# Mutating a minibinder against a Pseudomonadota sulfurtransferase

The target, a sulfurtransferase from Pseudomonadota: MRHLIASLLCAASLLPSLGQAGDAAPPPPDGYRMSHYRAPTPEQLPGAQRIDALTLAARLQQQTLLLIDVMPANRIDDADGVSRWLPAQPRRNLAGSVWLPNVGQGAPEAGMEAWFASELARLSAGNLDAPLVFYCLRDCWMSWNAGKRALALGYRQVLWFADGTDGWRDAGLALVDATPQPYRPPR

The starting design, a 94-residue minibinder: MSKKKFARGERLTELEVLFLNALAEAFEERGITDFEAVLDAPDAFELLRRDAEAIMKKRGIRRISDEEVRRVRDYLKSPDRKDYFDVILFGSRR

The site combines a strand surface, including the target's Asn74, Ile76, Arg84 and Leu86, with loops carrying His36, Tyr37, Arg38, Met71 and Pro72. The binder's helix 1 lies against the strands through Glu14, Val17, Leu18 and Asn21. Its helix 5 meets the loops through Tyr84, Asp86, Val87, Ile88 and Phe90.

Nothing here was measured in a lab: all structures and effects on binding are computed. Each candidate is made from and compared with the parent, the best design so far. Mutations always refer to the binder.

## A7G/R50E

A7G/R50E ranks about level with the parent. Position 7, in a loop, loses a methyl group, and position 50, in helix 3, reverses its charge. Neither holds a steady contact with the target before or after, which may explain the indifference.

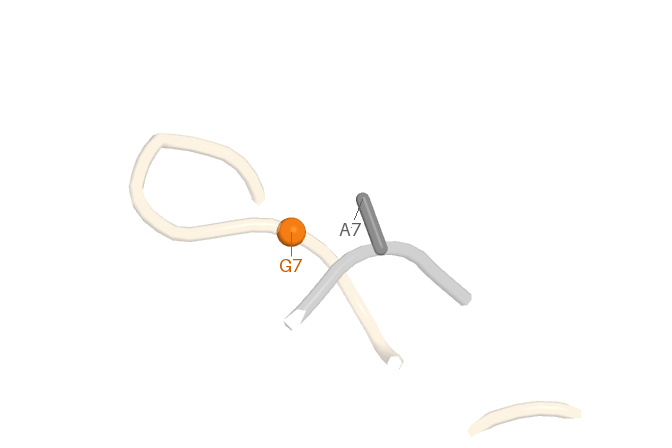
A7G, with no target residue near enough to draw; close-ups show the old side chain in gray, the new in orange and target residues in blue. Here and below, any dashes link polar atoms that lie close in one sampled model; the text goes by what most predictions agree on, which may be fewer bonds.

## E14Y/Y84S

The predicted effect of E14Y/Y84S is negative. In the parent, Glu14 packs against the target's Ile76 and forms a salt bridge with Arg84, while Tyr84 rests on the target's Pro72. The candidate has no reliable pose. Losing a charge on one helix and an aromatic ring on the other could both matter.

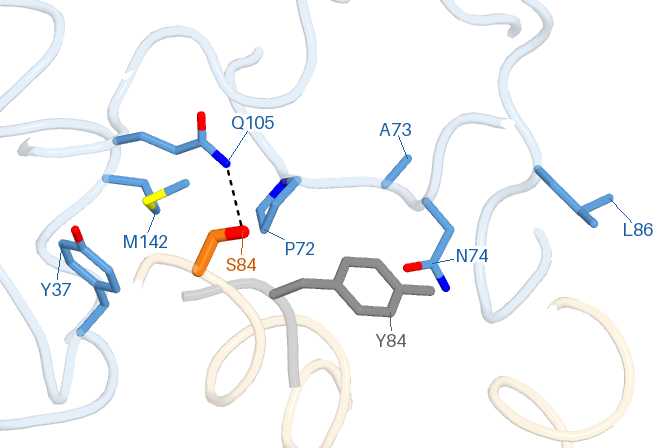
Y84S among the target's Tyr37, Pro72, Ala73, Asn74 and Gln105.

## V87T/R94Y

With V87T/R94Y, the ranking is essentially unchanged. Val87 nestles among the target's Tyr37, Arg38, Met71, Pro72 and Met142. Threonine, similar in shape but more polar, keeps only Pro72, and the contacts don't explain why this costs so little. Position 94, at the chain's end, stays free of the target.

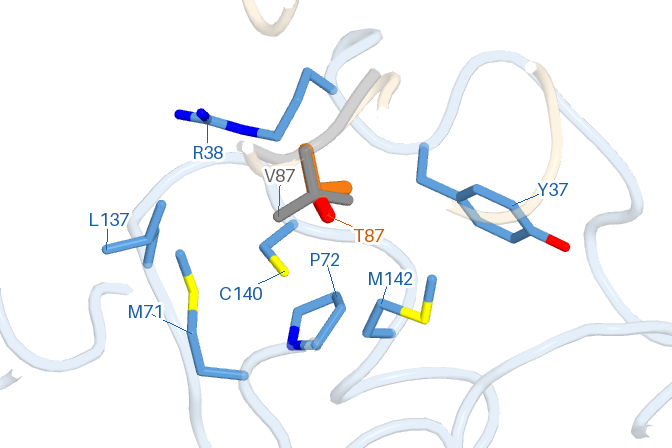
V87T with the target's Tyr37, Arg38, Met71, Pro72 and Met142.

## I88V

I88V has a neutral predicted effect. Valine is a carbon smaller than isoleucine yet still reaches from helix 5 to the target's Ala88, so the extra carbon seems dispensable.

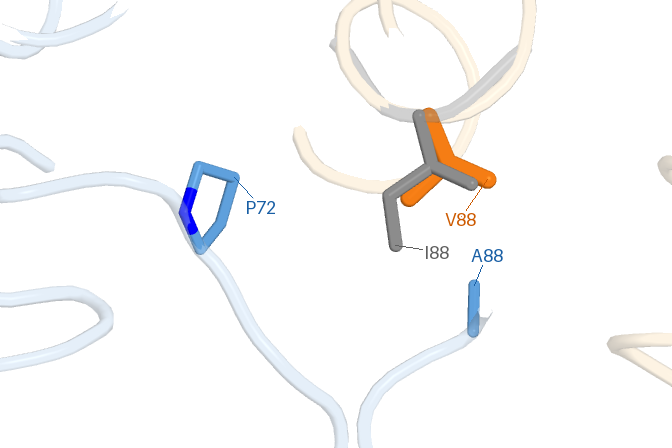
I88V beside the target's Pro72 and Ala88.

## S92A

S92A also ranks alongside the parent. In the binder's tail, Ser92 only grazes the target's Gln89, whereas alanine packs against it. The binder's Asn21 also gains a hydrogen bond to the backbone of the target's Pro87. Added contacts evidently need not improve a design.

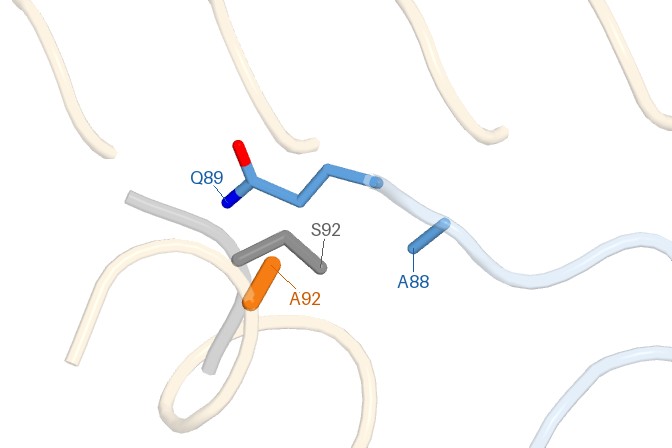
S92A next to the target's Ala88 and Gln89.

## E14R/V87Y

E14R/V87Y ranks far worse, and its pose is uncertain. Arginine puts a positive charge where Glu14 paired with the target's positive Arg84. Tyrosine brings a large ring to the space Val87 filled between the target's Tyr37 and Met71. Repulsion and crowding are both plausible, but this pair cannot separate them.

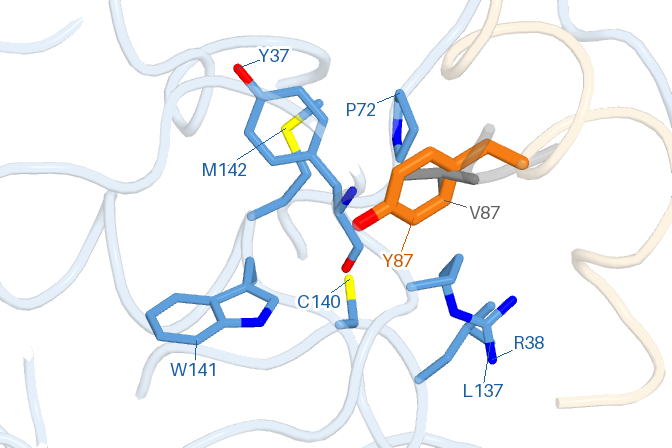
V87Y with the target's Tyr37, Arg38, Pro72, Cys140 and Met142.

## E14A/D86S

For E14A/D86S, the predicted effect is negative. Alanine cannot make Glu14's salt bridge and offers less surface to the target's Ile76. Serine shortens and neutralizes Asp86, which hydrogen-bonds to the backbone of the target's His36. With no dependable pose, either loss could be responsible.

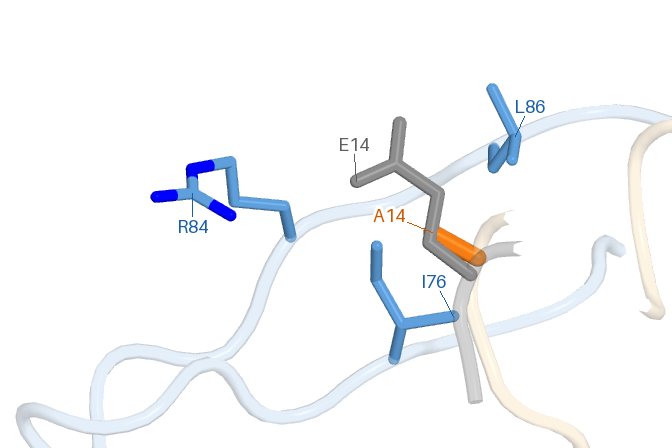
E14A facing the target's Ile76, Arg84 and Leu86.

## I88F

I88F leaves the ranking about where it was. Phenylalanine keeps the contact with the target's Ala88, extends to Asn74 and makes a backbone hydrogen bond to Gln89. There appears to be room for a ring here, but no clear reward.

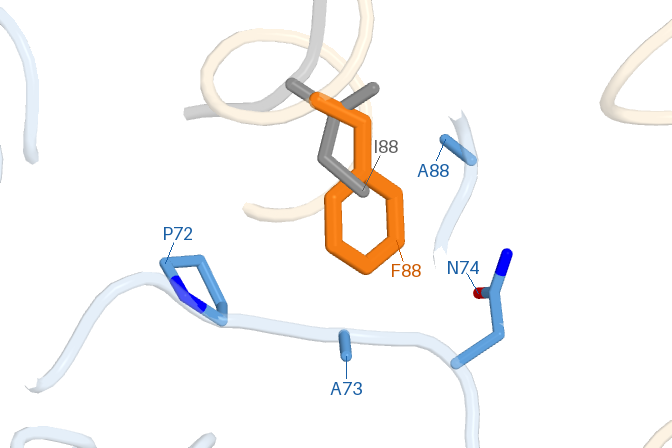
I88F near the target's Pro72, Ala73, Asn74 and Ala88.

## E14I/F90W

The predicted effect of E14I/F90W is roughly neutral. Ile14 still packs on the target's Ile76 but cannot pair with Arg84. Trp90 merely brushes the target's Arg38, where Phe90 had packing and a backbone hydrogen bond.

The pose shifts. The binder's Asn21 gains hydrogen bonds to the backbone of the target's Leu86 and Pro87, and Lys82 replaces Arg11 in a salt bridge with the target's Glu109. Arg11 also moves away from the like-charged target Arg75. These changes may offset the losses, so Glu14's salt bridge is not indispensable in every setting.

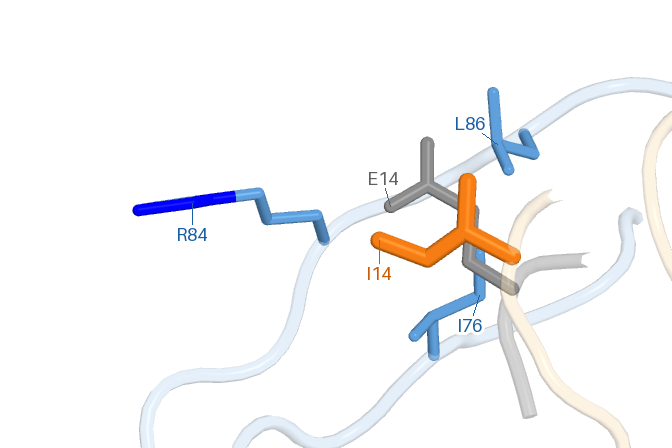
E14I against the target's Ile76, Arg84 and Leu86.

## I88E/R94S

I88E/R94S ranks much like the parent. In a shifted pose, Glu88 packs against the target's Ala73 as well as Ala88, and the binder's Phe85 reaches the target's Asn74. Ser94 skims the target's Arg138 and Asp166, where arginine had no steady partner. Tolerating even a charge suggests that position 88 is not tightly buried.

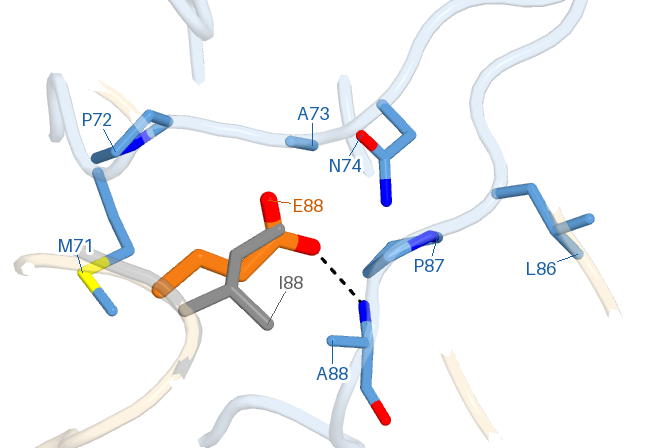
I88E with the target's Pro72, Ala73, Asn74 and Ala88.

## E14D/L18Y

E14D/L18Y ranks worse and yields no trustworthy pose. Aspartate keeps Glu14's charge but has less reach toward the target's Ile76 and Arg84. A helical turn away, tyrosine replaces the leucine that packed on the target's Leu86. Either the shorter acid or the bulkier ring might spoil the fit of helix 1.

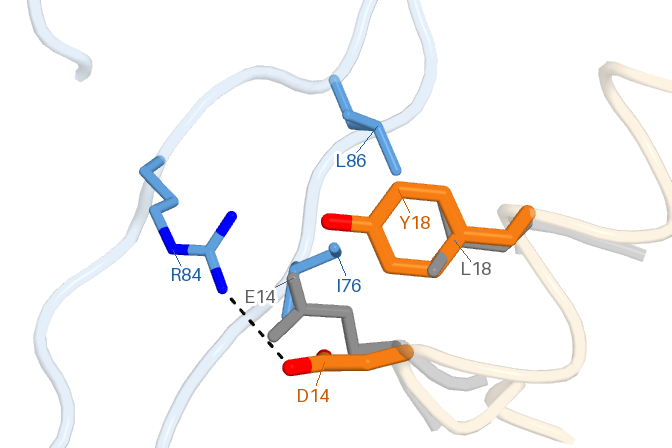
E14D and L18Y opposite the target's Ile76, Arg84 and Leu86.

## N21I/F90M

N21I/F90M makes little predicted difference. Ile21 retains packing on the target's Ala88 but cannot make asparagine's hydrogen bond to Asn74. Met90 loses Phe90's hold on the target's Arg38 and finds no steady substitute. Those interactions seem not to be essential in this parent.

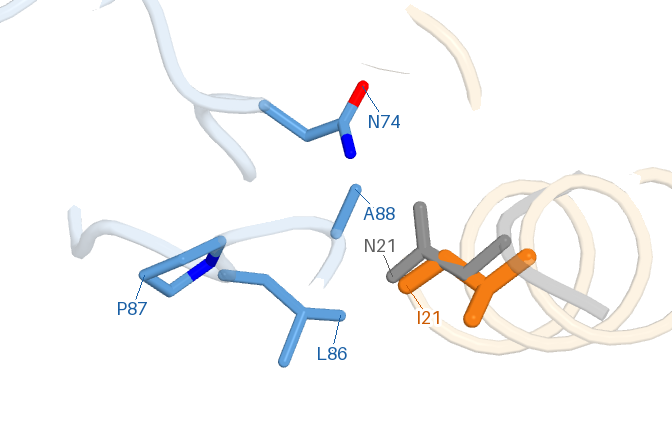
N21I beside the target's Asn74, Leu86, Pro87 and Ala88.

## K82A

The predicted effect of K82A is positive, making it the new parent. Neither lysine nor alanine steadily touches the target from this loop before helix 5, but the neighboring residues gain contacts. The binder's Asp83 hydrogen-bonds to the target's Gln105, and Tyr84 packs on the target's Tyr37. Farther off, Asn21 bonds to the backbone of the target's Pro87. Removing the long, charged side chain may let the loop settle closer.

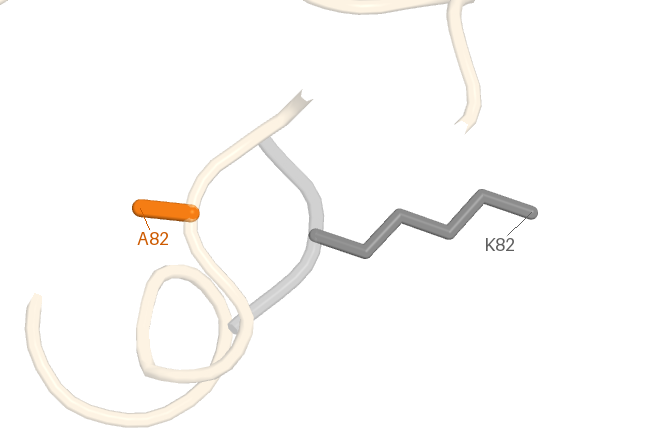
K82A, with the old binder overlaid on the new pose and no target residue near enough to draw.

## E14F/D83N

Against the new parent, E14F/D83N ranks worse. Phe14 packs on the target's Ile76 and Leu86 but gives up the Arg84 salt bridge, and the binder's Leu18 loses its own contact with Leu86. Asn83 touches the target's Ser35 and Tyr37 without Asp83's hydrogen bonds to Tyr37 and Gln105.

The binder's Asn21 and Tyr84 also lose hydrogen bonds to the target backbone, at Pro87 and Ala73 respectively. New packing seems a poor trade for these polar contacts, though neither mutation is isolated.

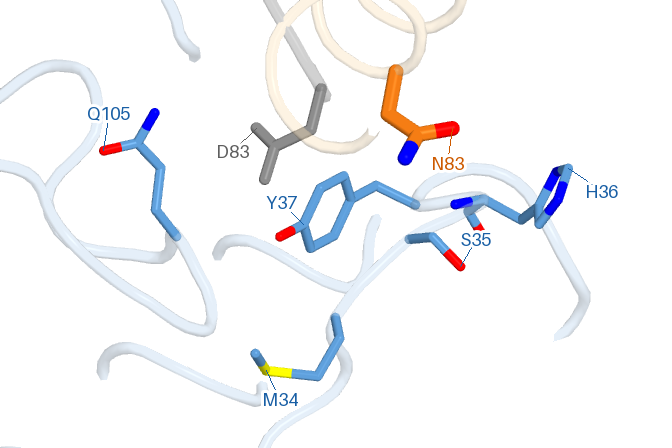
D83N among the target's Ser35, His36, Tyr37 and Gln105.

## G91A/R93A

G91A/R93A ranks better and is carried forward. Gly91, just past helix 5, lightly touches the target's Arg38, Met71 and Leu137, and alanine adds only a faint contact with Gln89. Position 93 has no steady partner either way. The contacts explain little, although alanine could stiffen the tail at 91, and losing Arg93 removes positive charge near an arginine-bearing surface.

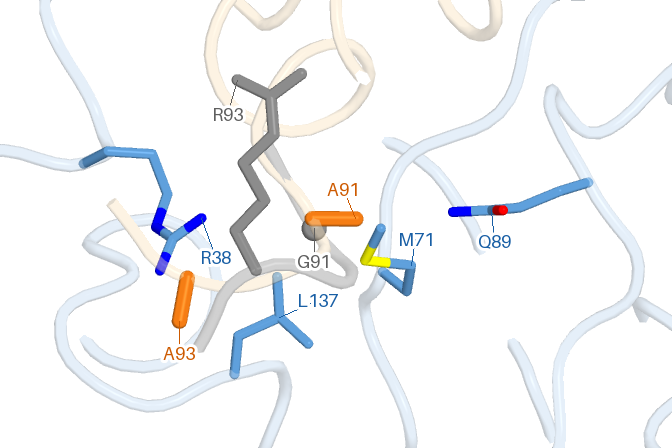
G91A and R93A with the target's Arg38, Met71, Gln89 and Leu137.

## A41S/L47E

A41S/L47E has a positive predicted effect and becomes the parent. Both positions, in a loop and helix 3 respectively, lack steady target contacts before and after. Elsewhere, the binder's Glu28 gains a hydrogen bond to the target's Gln89, Asp83 packs on Gln105, and Tyr84 hydrogen-bonds to Asn74. The more polar pair presumably acts indirectly, perhaps through the binder's fold or charge.

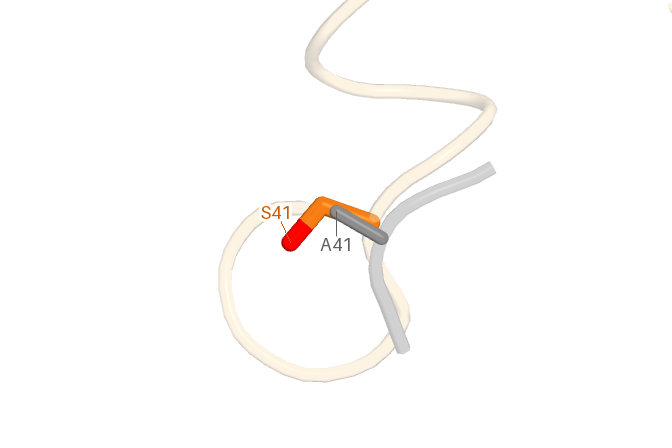
A41S, with no target residue close enough to appear.

## L89E

L89E ranks worse. Leu89, in helix 5, has no steady target contact, while glutamate hydrogen-bonds to the backbone of the target's His36, Tyr37 and Arg38 and packs on His36 and Tyr37.

The pose shifts, however. Hydrogen bonds from the binder's Asn21, Glu28 and Asp83 to the target's Pro87, Gln89 and Tyr37, respectively, disappear. Asp83 also approaches the target's like-charged Glu109. Despite new contacts from the binder's Arg11 and Ala82, the local gain appears to cost more across the interface.

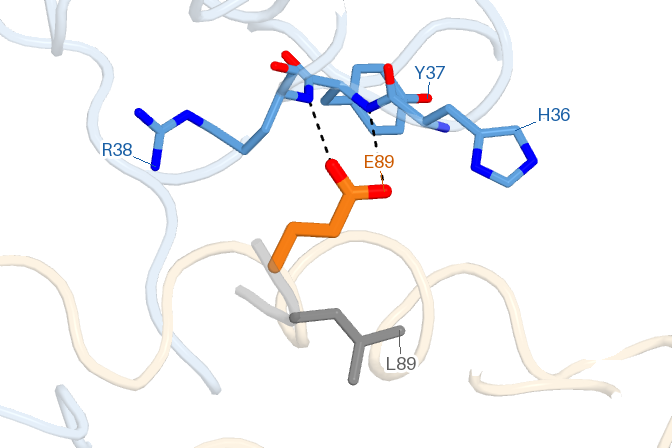
L89E at the target's His36, Tyr37 and Arg38, with the old binder overlaid on the new pose.

## The final design

The best design carries A41S/L47E/K82A/G91A/R93A. It ranks far better than the start, and its interface is predicted with confidence.

Its sequence: MSKKKFARGERLTELEVLFLNALAEAFEERGITDFEAVLDSPDAFEELRRDAEAIMKKRGIRRISDEEVRRVRDYLKSPDRADYFDVILFASAR

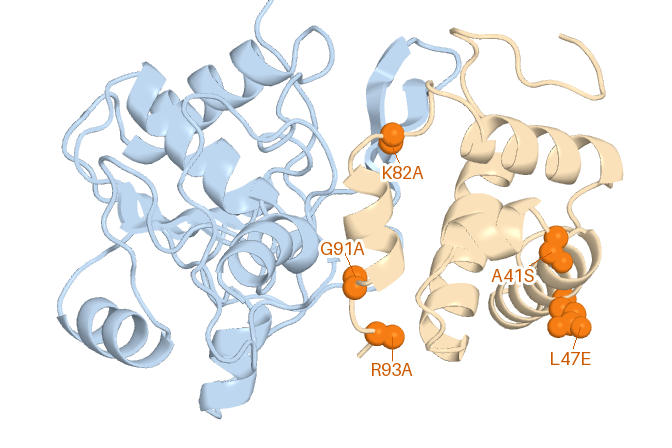
The final complex, with the target pale blue, the binder pale orange and side chains that differ from the start as orange spheres.

## What this target wants

Along helix 1, the predictions favor keeping Glu14 against the target's Ile76 and Arg84, with hydrophobic Val17 and Leu18 on Leu86. Every candidate changing position 14 ranks worse except the one with isoleucine, although each carries a second mutation. Arg11 pairs with the target's Asp77, and polar Asn21 and Glu28 supply hydrogen bonds.

Around helix 5, the modelled interface uses acidic Asp83 at the target's Tyr37 and Gln105, and Asp86 at the backbone of Tyr37 and Arg38. Aromatic Tyr84 packs broadly around the target's Pro72, and compact Val87 fits beside Met71. Positions 88 and 90 look more forgiving.

The predictions argue against glutamate at 89 and, less cleanly, against large rings at 18 or 87 and a positive charge at 14. They favor leaving the main contact residues intact and tuning their surroundings: alanine at 82, the alanine pair at 91 and 93, and Ser41 together with Glu47.